# Reshaping a nanobody against a DUF1842 protein

The surface this nanobody covers belongs to a DUF1842 domain-containing protein from Hymenobacter. It includes a short helix, strands bearing mostly polar side chains, and loops that mix glycines with leucines and a phenylalanine.

Target sequence: MSTSHNVAVHVTGENLLPKLGANLQIYATQRRDGVVTSTLIAQKNYTGSIDTTYTLGTLAGMNALHTDAVSVRTLFLGCGAGGYIPPADSKLTASIIVDGKTTMSVTLDQSQKGTYVTNDLFLTGSILQELHKL

Starting nanobody: QVQLVESGGGLVQAGDSLRLSCAASGRTSSLAVMGWFRQAPGKERERVASILLVNGYTDYADSVKGRFTISRDNAKRTLYLQMNTLKPEDTAVYYCAARSFGVRLYWGQGTQVTVSS

Computed backbone of the complex, before any changes:
Amino acid sequence: MSTSHNVAVHVTGENLLPKLGANLQIYATQRRDGVVTSTLIAQKNYTGSIDTTYTLGTLAGMNALHTDAVSVRTLFLGCGAGGYIPPADSKLTASIIVDGKTTMSVTLDQSQKGTYVTNDLFLTGSILQELHKL
Amino acid sequence: QVQLVESGGGLVQAGDSLRLSCAASGRTSSLAVMGWFRQAPGKERERVASILLVNGYTDYADSVKGRFTISRDNAKRTLYLQMNTLKPEDTAVYYCAARSFGVRLYWGQGTQVTVSS
């Protein structure tokens, strides 16, 4: 069983209007003997159409006490706070790719429109892959 | 931690202009969106204007479009609301708000704007 993995994040976007405020954050974390450290390794803003990949390199996972993890948050910053709803053709998709295979994926789009209530939360989606769980 | 302090409210006549300021302090680099909200007596708090800090995009409630302008001065960490052609229905407590990337929401204490006819 491999304890070493190549990790990337693949991001696609369609019709990302400026008012959506499309944003992506990639965090890498390490757990060692119960101690967790987390680093924001990328934060990106998008407009228009995008198709890009962020190569994160080799990460490790042995067990629950000694594992790396990657998490990705996707955000439409303009869709909270009294709630602009995305157009039907606007999407932002982020996928975690481990050893060339997609393991986790999230898409932000209009299908979340019932969550745009005025309680001031962004439209967000997140995924996390702990490498020992592979 | 972010603190927001509004100023610039007062009593004015219909047709007058007024500029509100919101001084932000603390960990302001974590902020993603700022805006102005207002609440009139007996009504729900409503968004007046917002600005996305990542790209500068501004948005306005229909009732204030063309009359109000939101802006900010990054060097001074100050958010502004320029309110022109004020009407009695603009009477409310105005609140500065900021939302972090971590979804935390911060509010100021509010400043009263009263527009007499």

Residues are numbered sequentially along each chain, not by an antibody scheme. Every structure and outcome here comes from computation, and none has been measured at the bench.

At the start, the binder's first recognition loop, CDR1, rests on target Leu77 and Phe122. CDR2 reaches from the target's helix at Pro18 and Lys19 to Asn45, Leu77 and Gly78. CDR3 spans the strands around target Gln25 and Gln43 and the loop from Asp120 to Phe122. All the changes below are made to the binder.

## 1. Asn55Ile + Ser100Ile

Asn55Ile + Ser100Ile greatly weakens predicted binding relative to the starting design. Binder Asn55 hydrogen-bonds to the backbone of target Pro18, while binder Ser100 only grazes target Phe122. The variant cannot be placed reliably on the target. Isoleucine's side chain cannot make that bond, a plausible cost, though either change could be responsible.

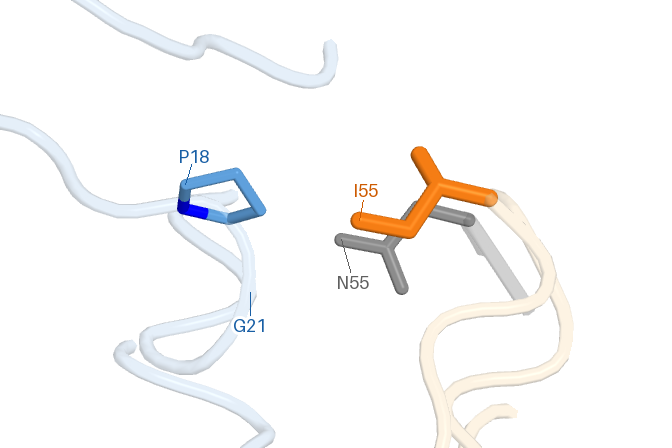
Asn55Ile beside target Pro18 and Gly21, with the old side chain gray, the new one orange and target residues blue. Dashes in these pictures mark polar contacts in a single prediction; some don't hold up in repeat predictions, and the text doesn't count them.

## 2. Arg99Asp + Phe101Ser

With Arg99Asp + Phe101Ser, predicted affinity falls sharply. In CDR3, Arg99 lies along target Asp120, Leu121 and Phe122, bonding to the Asp120 backbone. Binder Phe101 covers target Gln25, Gln43 and Leu77, and its backbone bonds to target Arg73. No dependable arrangement survives, perhaps because aspartate brings negative charge near Asp120 while serine removes a broad packing surface.

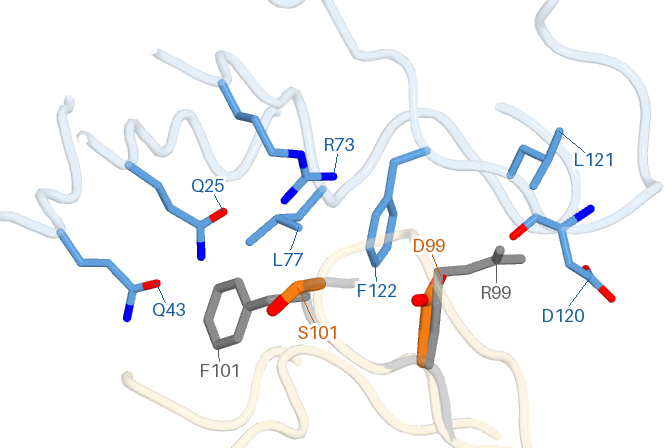
Arg99Asp + Phe101Ser laid onto the earlier pose, near target Gln25, Gln43, Asp120 and Phe122.

## 3. Leu52Ala + Val103Gly

In brief, the prediction for Leu52Ala + Val103Gly is much worse. Leu52 in CDR2 nestles against target Lys19, Leu77 and Gly78, whereas Val103 in CDR3 just brushes target Leu121. The variant finds no convincing fit. Alanine may leave a gap, and glycine may loosen CDR3.

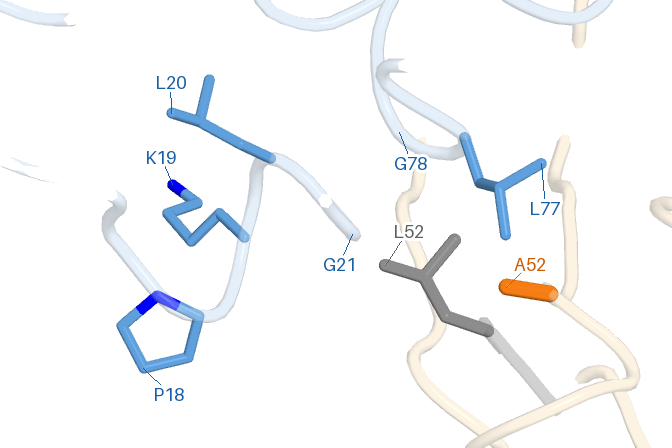
Leu52Ala among target Lys19, Gly21, Leu77 and Gly78.

## 4. Val54Ile + Asn55Tyr

The Val54Ile + Asn55Tyr variant, also built from the starting design, is predicted to be a far weaker binder. Val54 in CDR2 sits against target Asn45 and Leu77, beside binder Asn55 and its bond to the helix. With both enlarged, the binder's position becomes uncertain. Crowding or loss of that bond could explain it.

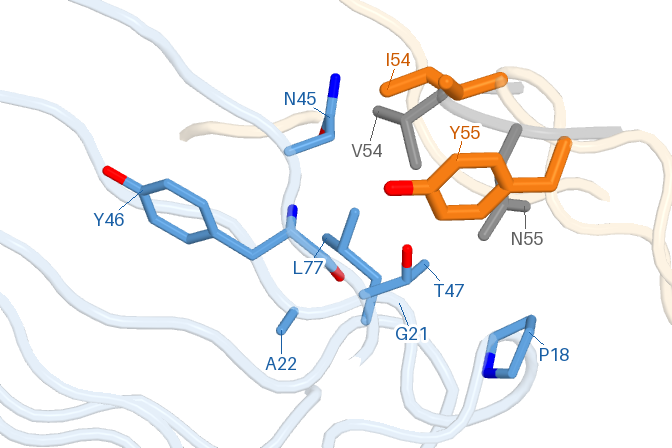
Val54Ile + Asn55Tyr near target Pro18, Asn45 and Leu77.

## 5. Ser50His + Gly102Gln

For Ser50His + Gly102Gln, computed affinity is improved, and both changes carry forward. Gly102 in CDR3 has no lasting contact, but glutamine's amide reaches out to hydrogen-bond with target Tyr27. Position 50 in CDR2 makes no consistent contact before or after. The new bond is the likeliest explanation, though the trial does not isolate it.

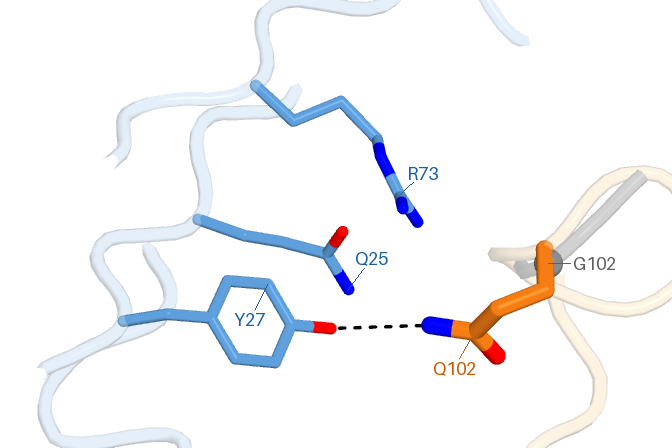
Gly102Gln with target Gln25, Tyr27 and Arg73.

## 6. Leu52Val + Phe101Leu

After Leu52Val + Phe101Leu, the complex is expected to form much less readily. In the best design so far, binder Phe101 lies against target Asn23 and Gln43, and binder Leu52 still bridges target Lys19, Leu77 and Gly78. Both replacements remain hydrophobic, yet no reliable placement emerges. Reach and shape seem to matter at one or both sites.

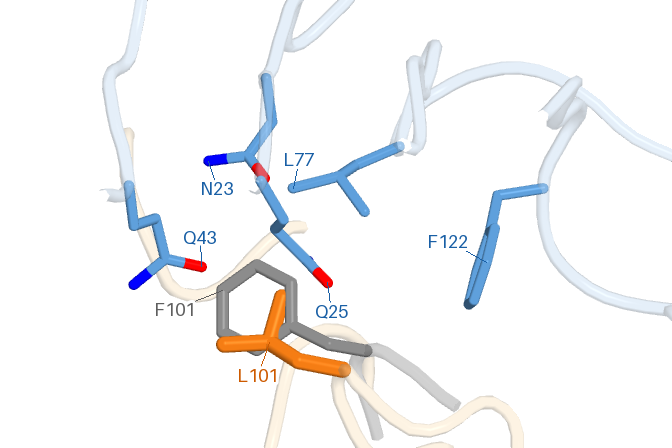
Phe101Leu near target Asn23, Gln25 and Gln43.

## 7. Val33Tyr + Arg99Leu

Val33Tyr + Arg99Leu improves predicted binding over the best design so far, and both changes stay. Val33 in CDR1 touches target Leu77 and Phe122, while tyrosine keeps only Phe122. Binder Leu99 gives up arginine's bond to target Asp120 but also stays on Phe122, and binder Leu105 gains contact with target Leu121. This suggests that nonpolar cover suits the oily target loop well enough to offset a lost hydrogen bond.

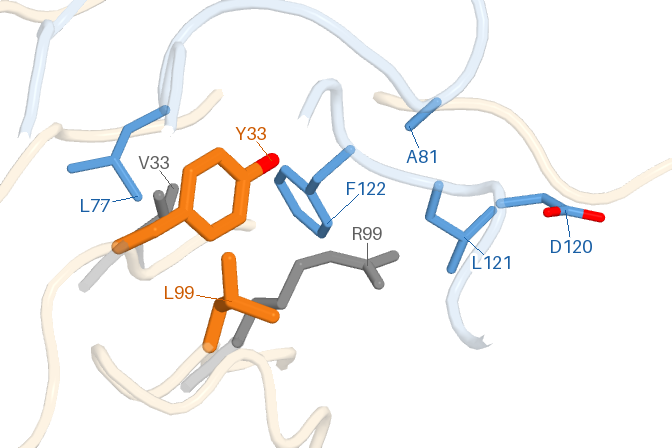
Val33Tyr + Arg99Leu near target Leu77, Asp120, Leu121 and Phe122.

## 8. Leu52Asn + Arg104Asp

With Leu52Asn + Arg104Asp, modelled affinity drops steeply. Binder Asn52 only skims target Gly21 and Leu77 where leucine packed closely, and binder Val54 loses Leu77 too. A polar amide probably suits this patch poorly. Position 104 in CDR3 has no stable contact either way, although its charge reversal could contribute.

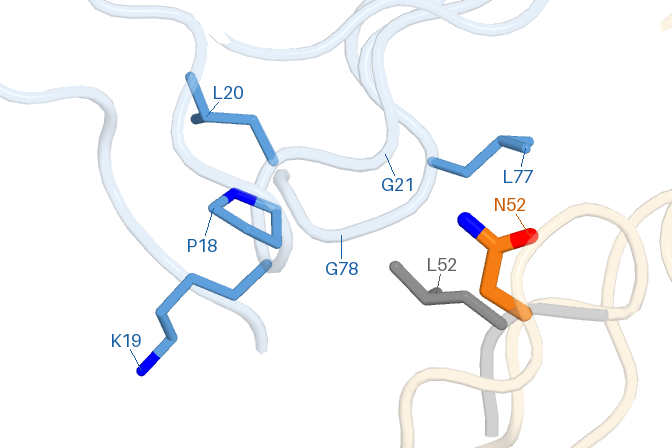
Leu52Asn beside target Lys19, Gly21, Leu77 and Gly78.

## 9. His50Ala + Arg104Pro

The short verdict on His50Ala + Arg104Pro is much worse predicted binding. Binder His50 by now rests on target Gly78, a contact alanine loses. The binder shifts: its Gln102 lets go of target Tyr27, and its Phe101 backbone trades a bond with target Gln25 for one with Arg73. Neither arginine nor proline at binder position 104 holds the target, but proline's constrained backbone could reshape CDR3.

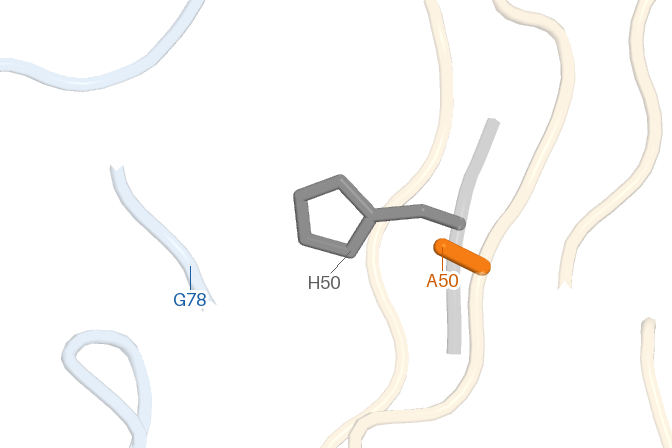
His50Ala beside target Gly78.

## 10. Tyr57Phe + Phe101Met

The Tyr57Phe + Phe101Met variant is predicted to be a weaker binder than the best design so far. In CDR2, Phe57 keeps tyrosine's contacts with target Pro18 and Lys19. Binder Met101 retains target Gln43 and the backbone bond to Gln25 but loses Asn23, and the neighbouring bond to target Tyr27 disappears. A flexible chain may brace this region less well than a flat ring.

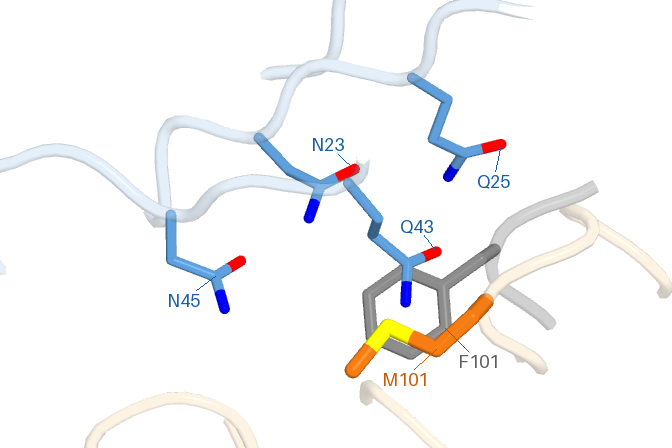
Phe101Met with target Asn23, Gln25, Gln43 and Asn45.

## 11. Phe101Lys + Gln102His

For Phe101Lys + Gln102His, computed affinity is severely compromised. The hydrogen bonds persist, from the binder's Lys101 backbone to target Gln25 and from its His102 to target Tyr27. Lysine also touches target Gln43, though not Asn23. Such modest differences do not explain so large a loss, but partly burying lysine's charge might.

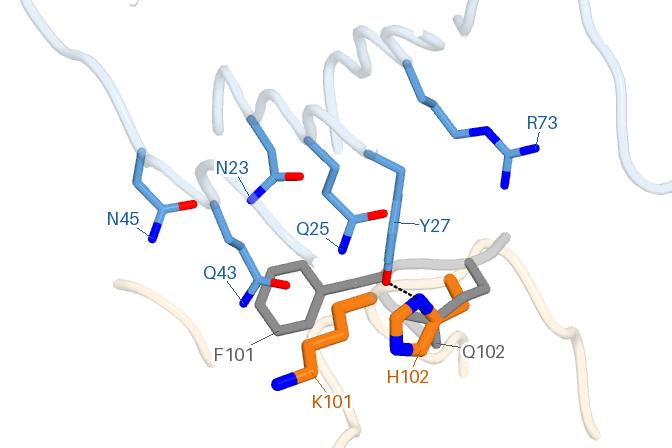
Phe101Lys + Gln102His near target Asn23, Gln25, Tyr27 and Gln43.

## 12. Val54Gln + Leu99Trp

After Val54Gln + Leu99Trp, the complex is predicted to form less readily. Binder Gln54 gains a hydrogen bond to target Asn45 but leaves Leu77. Binder Trp99 adds target Leu75, Leu77 and Leu121 to leucine's contact with Phe122, while binder Leu52 loses target Lys19. Extra contacts need not help: tryptophan may crowd the interface, or glutamine's bond may not repay valine's lost packing.

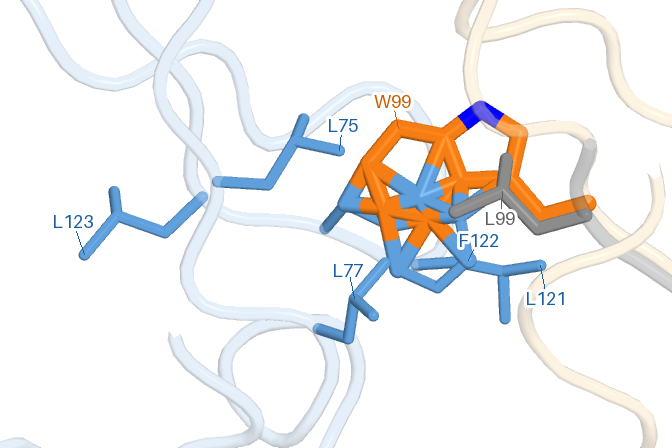
Leu99Trp among target Leu75, Leu77, Leu121 and Phe122.

## 13. Tyr57Phe + Leu99Gly

Tyr57Phe + Leu99Gly strengthens predicted binding and becomes the best design so far. Binder Phe57 again holds target Pro18 and Lys19, so the hydroxyl looks dispensable. Binder Gly99 hardly reaches target Leu121 and Phe122, but binder Tyr33 now meets Leu121 and binder Val103 meets Phe122. Removing a side chain may let these residues settle closer, though neither change is tested alone. Binder Leu52 loses target Lys19 here too, so that contact seems optional.

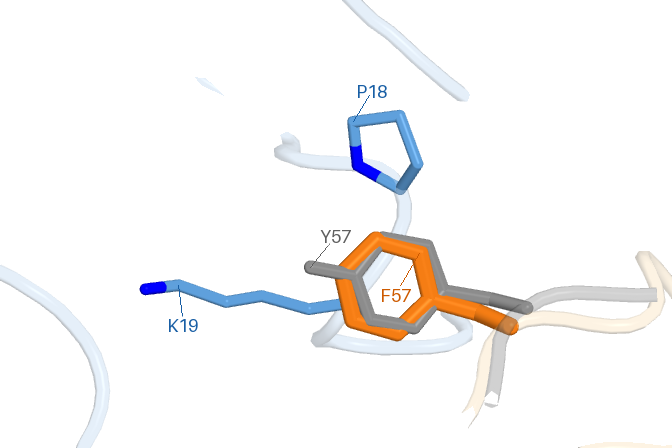
Tyr57Phe beside target Pro18 and Lys19.

## 14. Leu52Asn + Phe101Tyr

With Leu52Asn + Phe101Tyr, expected affinity plunges. Beforehand, binder Leu52 covers target Leu77 and Gly78, and binder Phe101 covers target Asn23 and Gln43. Afterwards there is no trustworthy pose to inspect. Leu52Asn also accompanies the large loss in trial 8, so this result says little about tyrosine itself.

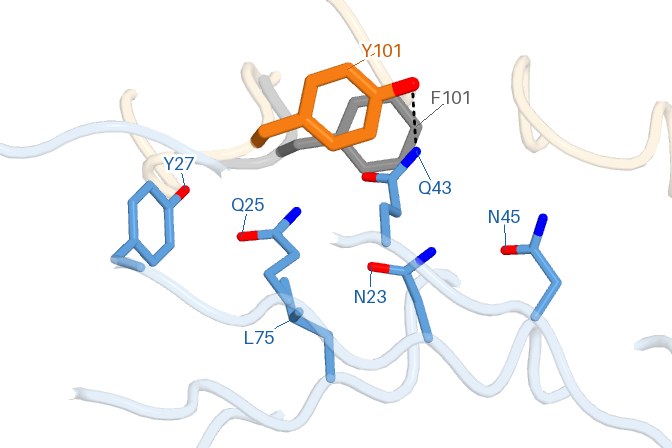
Phe101Tyr near target Asn23, Gln25, Tyr27 and Gln43.

## 15. Val54Thr + Phe101Ala

Put simply, Val54Thr + Phe101Ala is much worse in the prediction. Binder Thr54 keeps target Asn45 but loses Leu77. Binder Ala101 touches target Leu75, giving up Asn23, Gln43 and the backbone bond to Gln25. Both changes remove nonpolar surface, which probably costs packing.

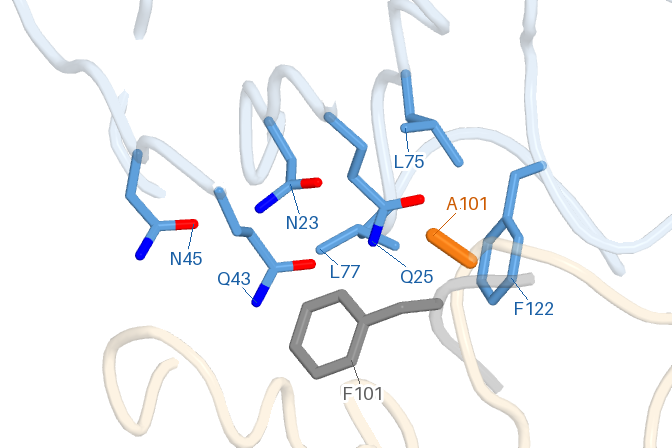
Phe101Ala with target Asn23, Gln25, Gln43 and Leu75.

## The final design

The overall best comes from trial 13 and carries Val33Tyr + Ser50His + Tyr57Phe + Arg99Gly + Gly102Gln. It is predicted to bind far better than the start, and its interface is modelled with confidence.

Final sequence: QVQLVESGGGLVQAGDSLRLSCAASGRTSSLAYMGWFRQAPGKERERVAHILLVNGFTDYADSVKGRFTISRDNAKRTLYLQMNTLKPEDTAVYYCAAGSFQVRLYWGQGTQVTVSS

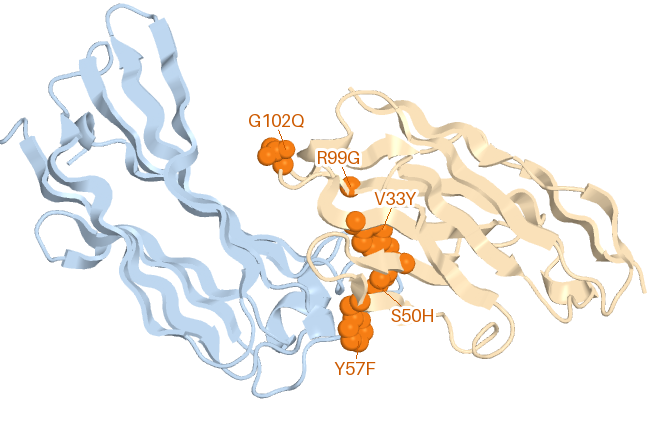
The final complex, with the target pale blue, the binder pale orange and side chains that differ from the start as orange spheres.

## What this target wants

Because changes come in pairs, preferences at single positions are inferences. Around target Leu77 and Gly78, the predictions favor keeping the binder's hydrophobic Leu52 and Val54, with His50 alongside. At the target's helix, they favor a hydrogen bond from binder Asn55 and an aromatic ring at 57.

On the strands, they favor binder Phe101 over target Asn23 and Gln43, with binder Gln102 bonding to target Tyr27. Around target Leu121 and Phe122, they favor nonpolar cover from binder Tyr33, Val103, Leu105 and framework Phe37, with glycine at 99 leaving room.

The predictions argue against shrinking binder Leu52 or making it polar, enlarging Val54 or adding polarity there, putting a bulky hydrophobic residue at 55, and removing the ring at 101. Aspartate or tryptophan at 99, and aspartate or proline at 104, also appear only in designs predicted to bind more weakly.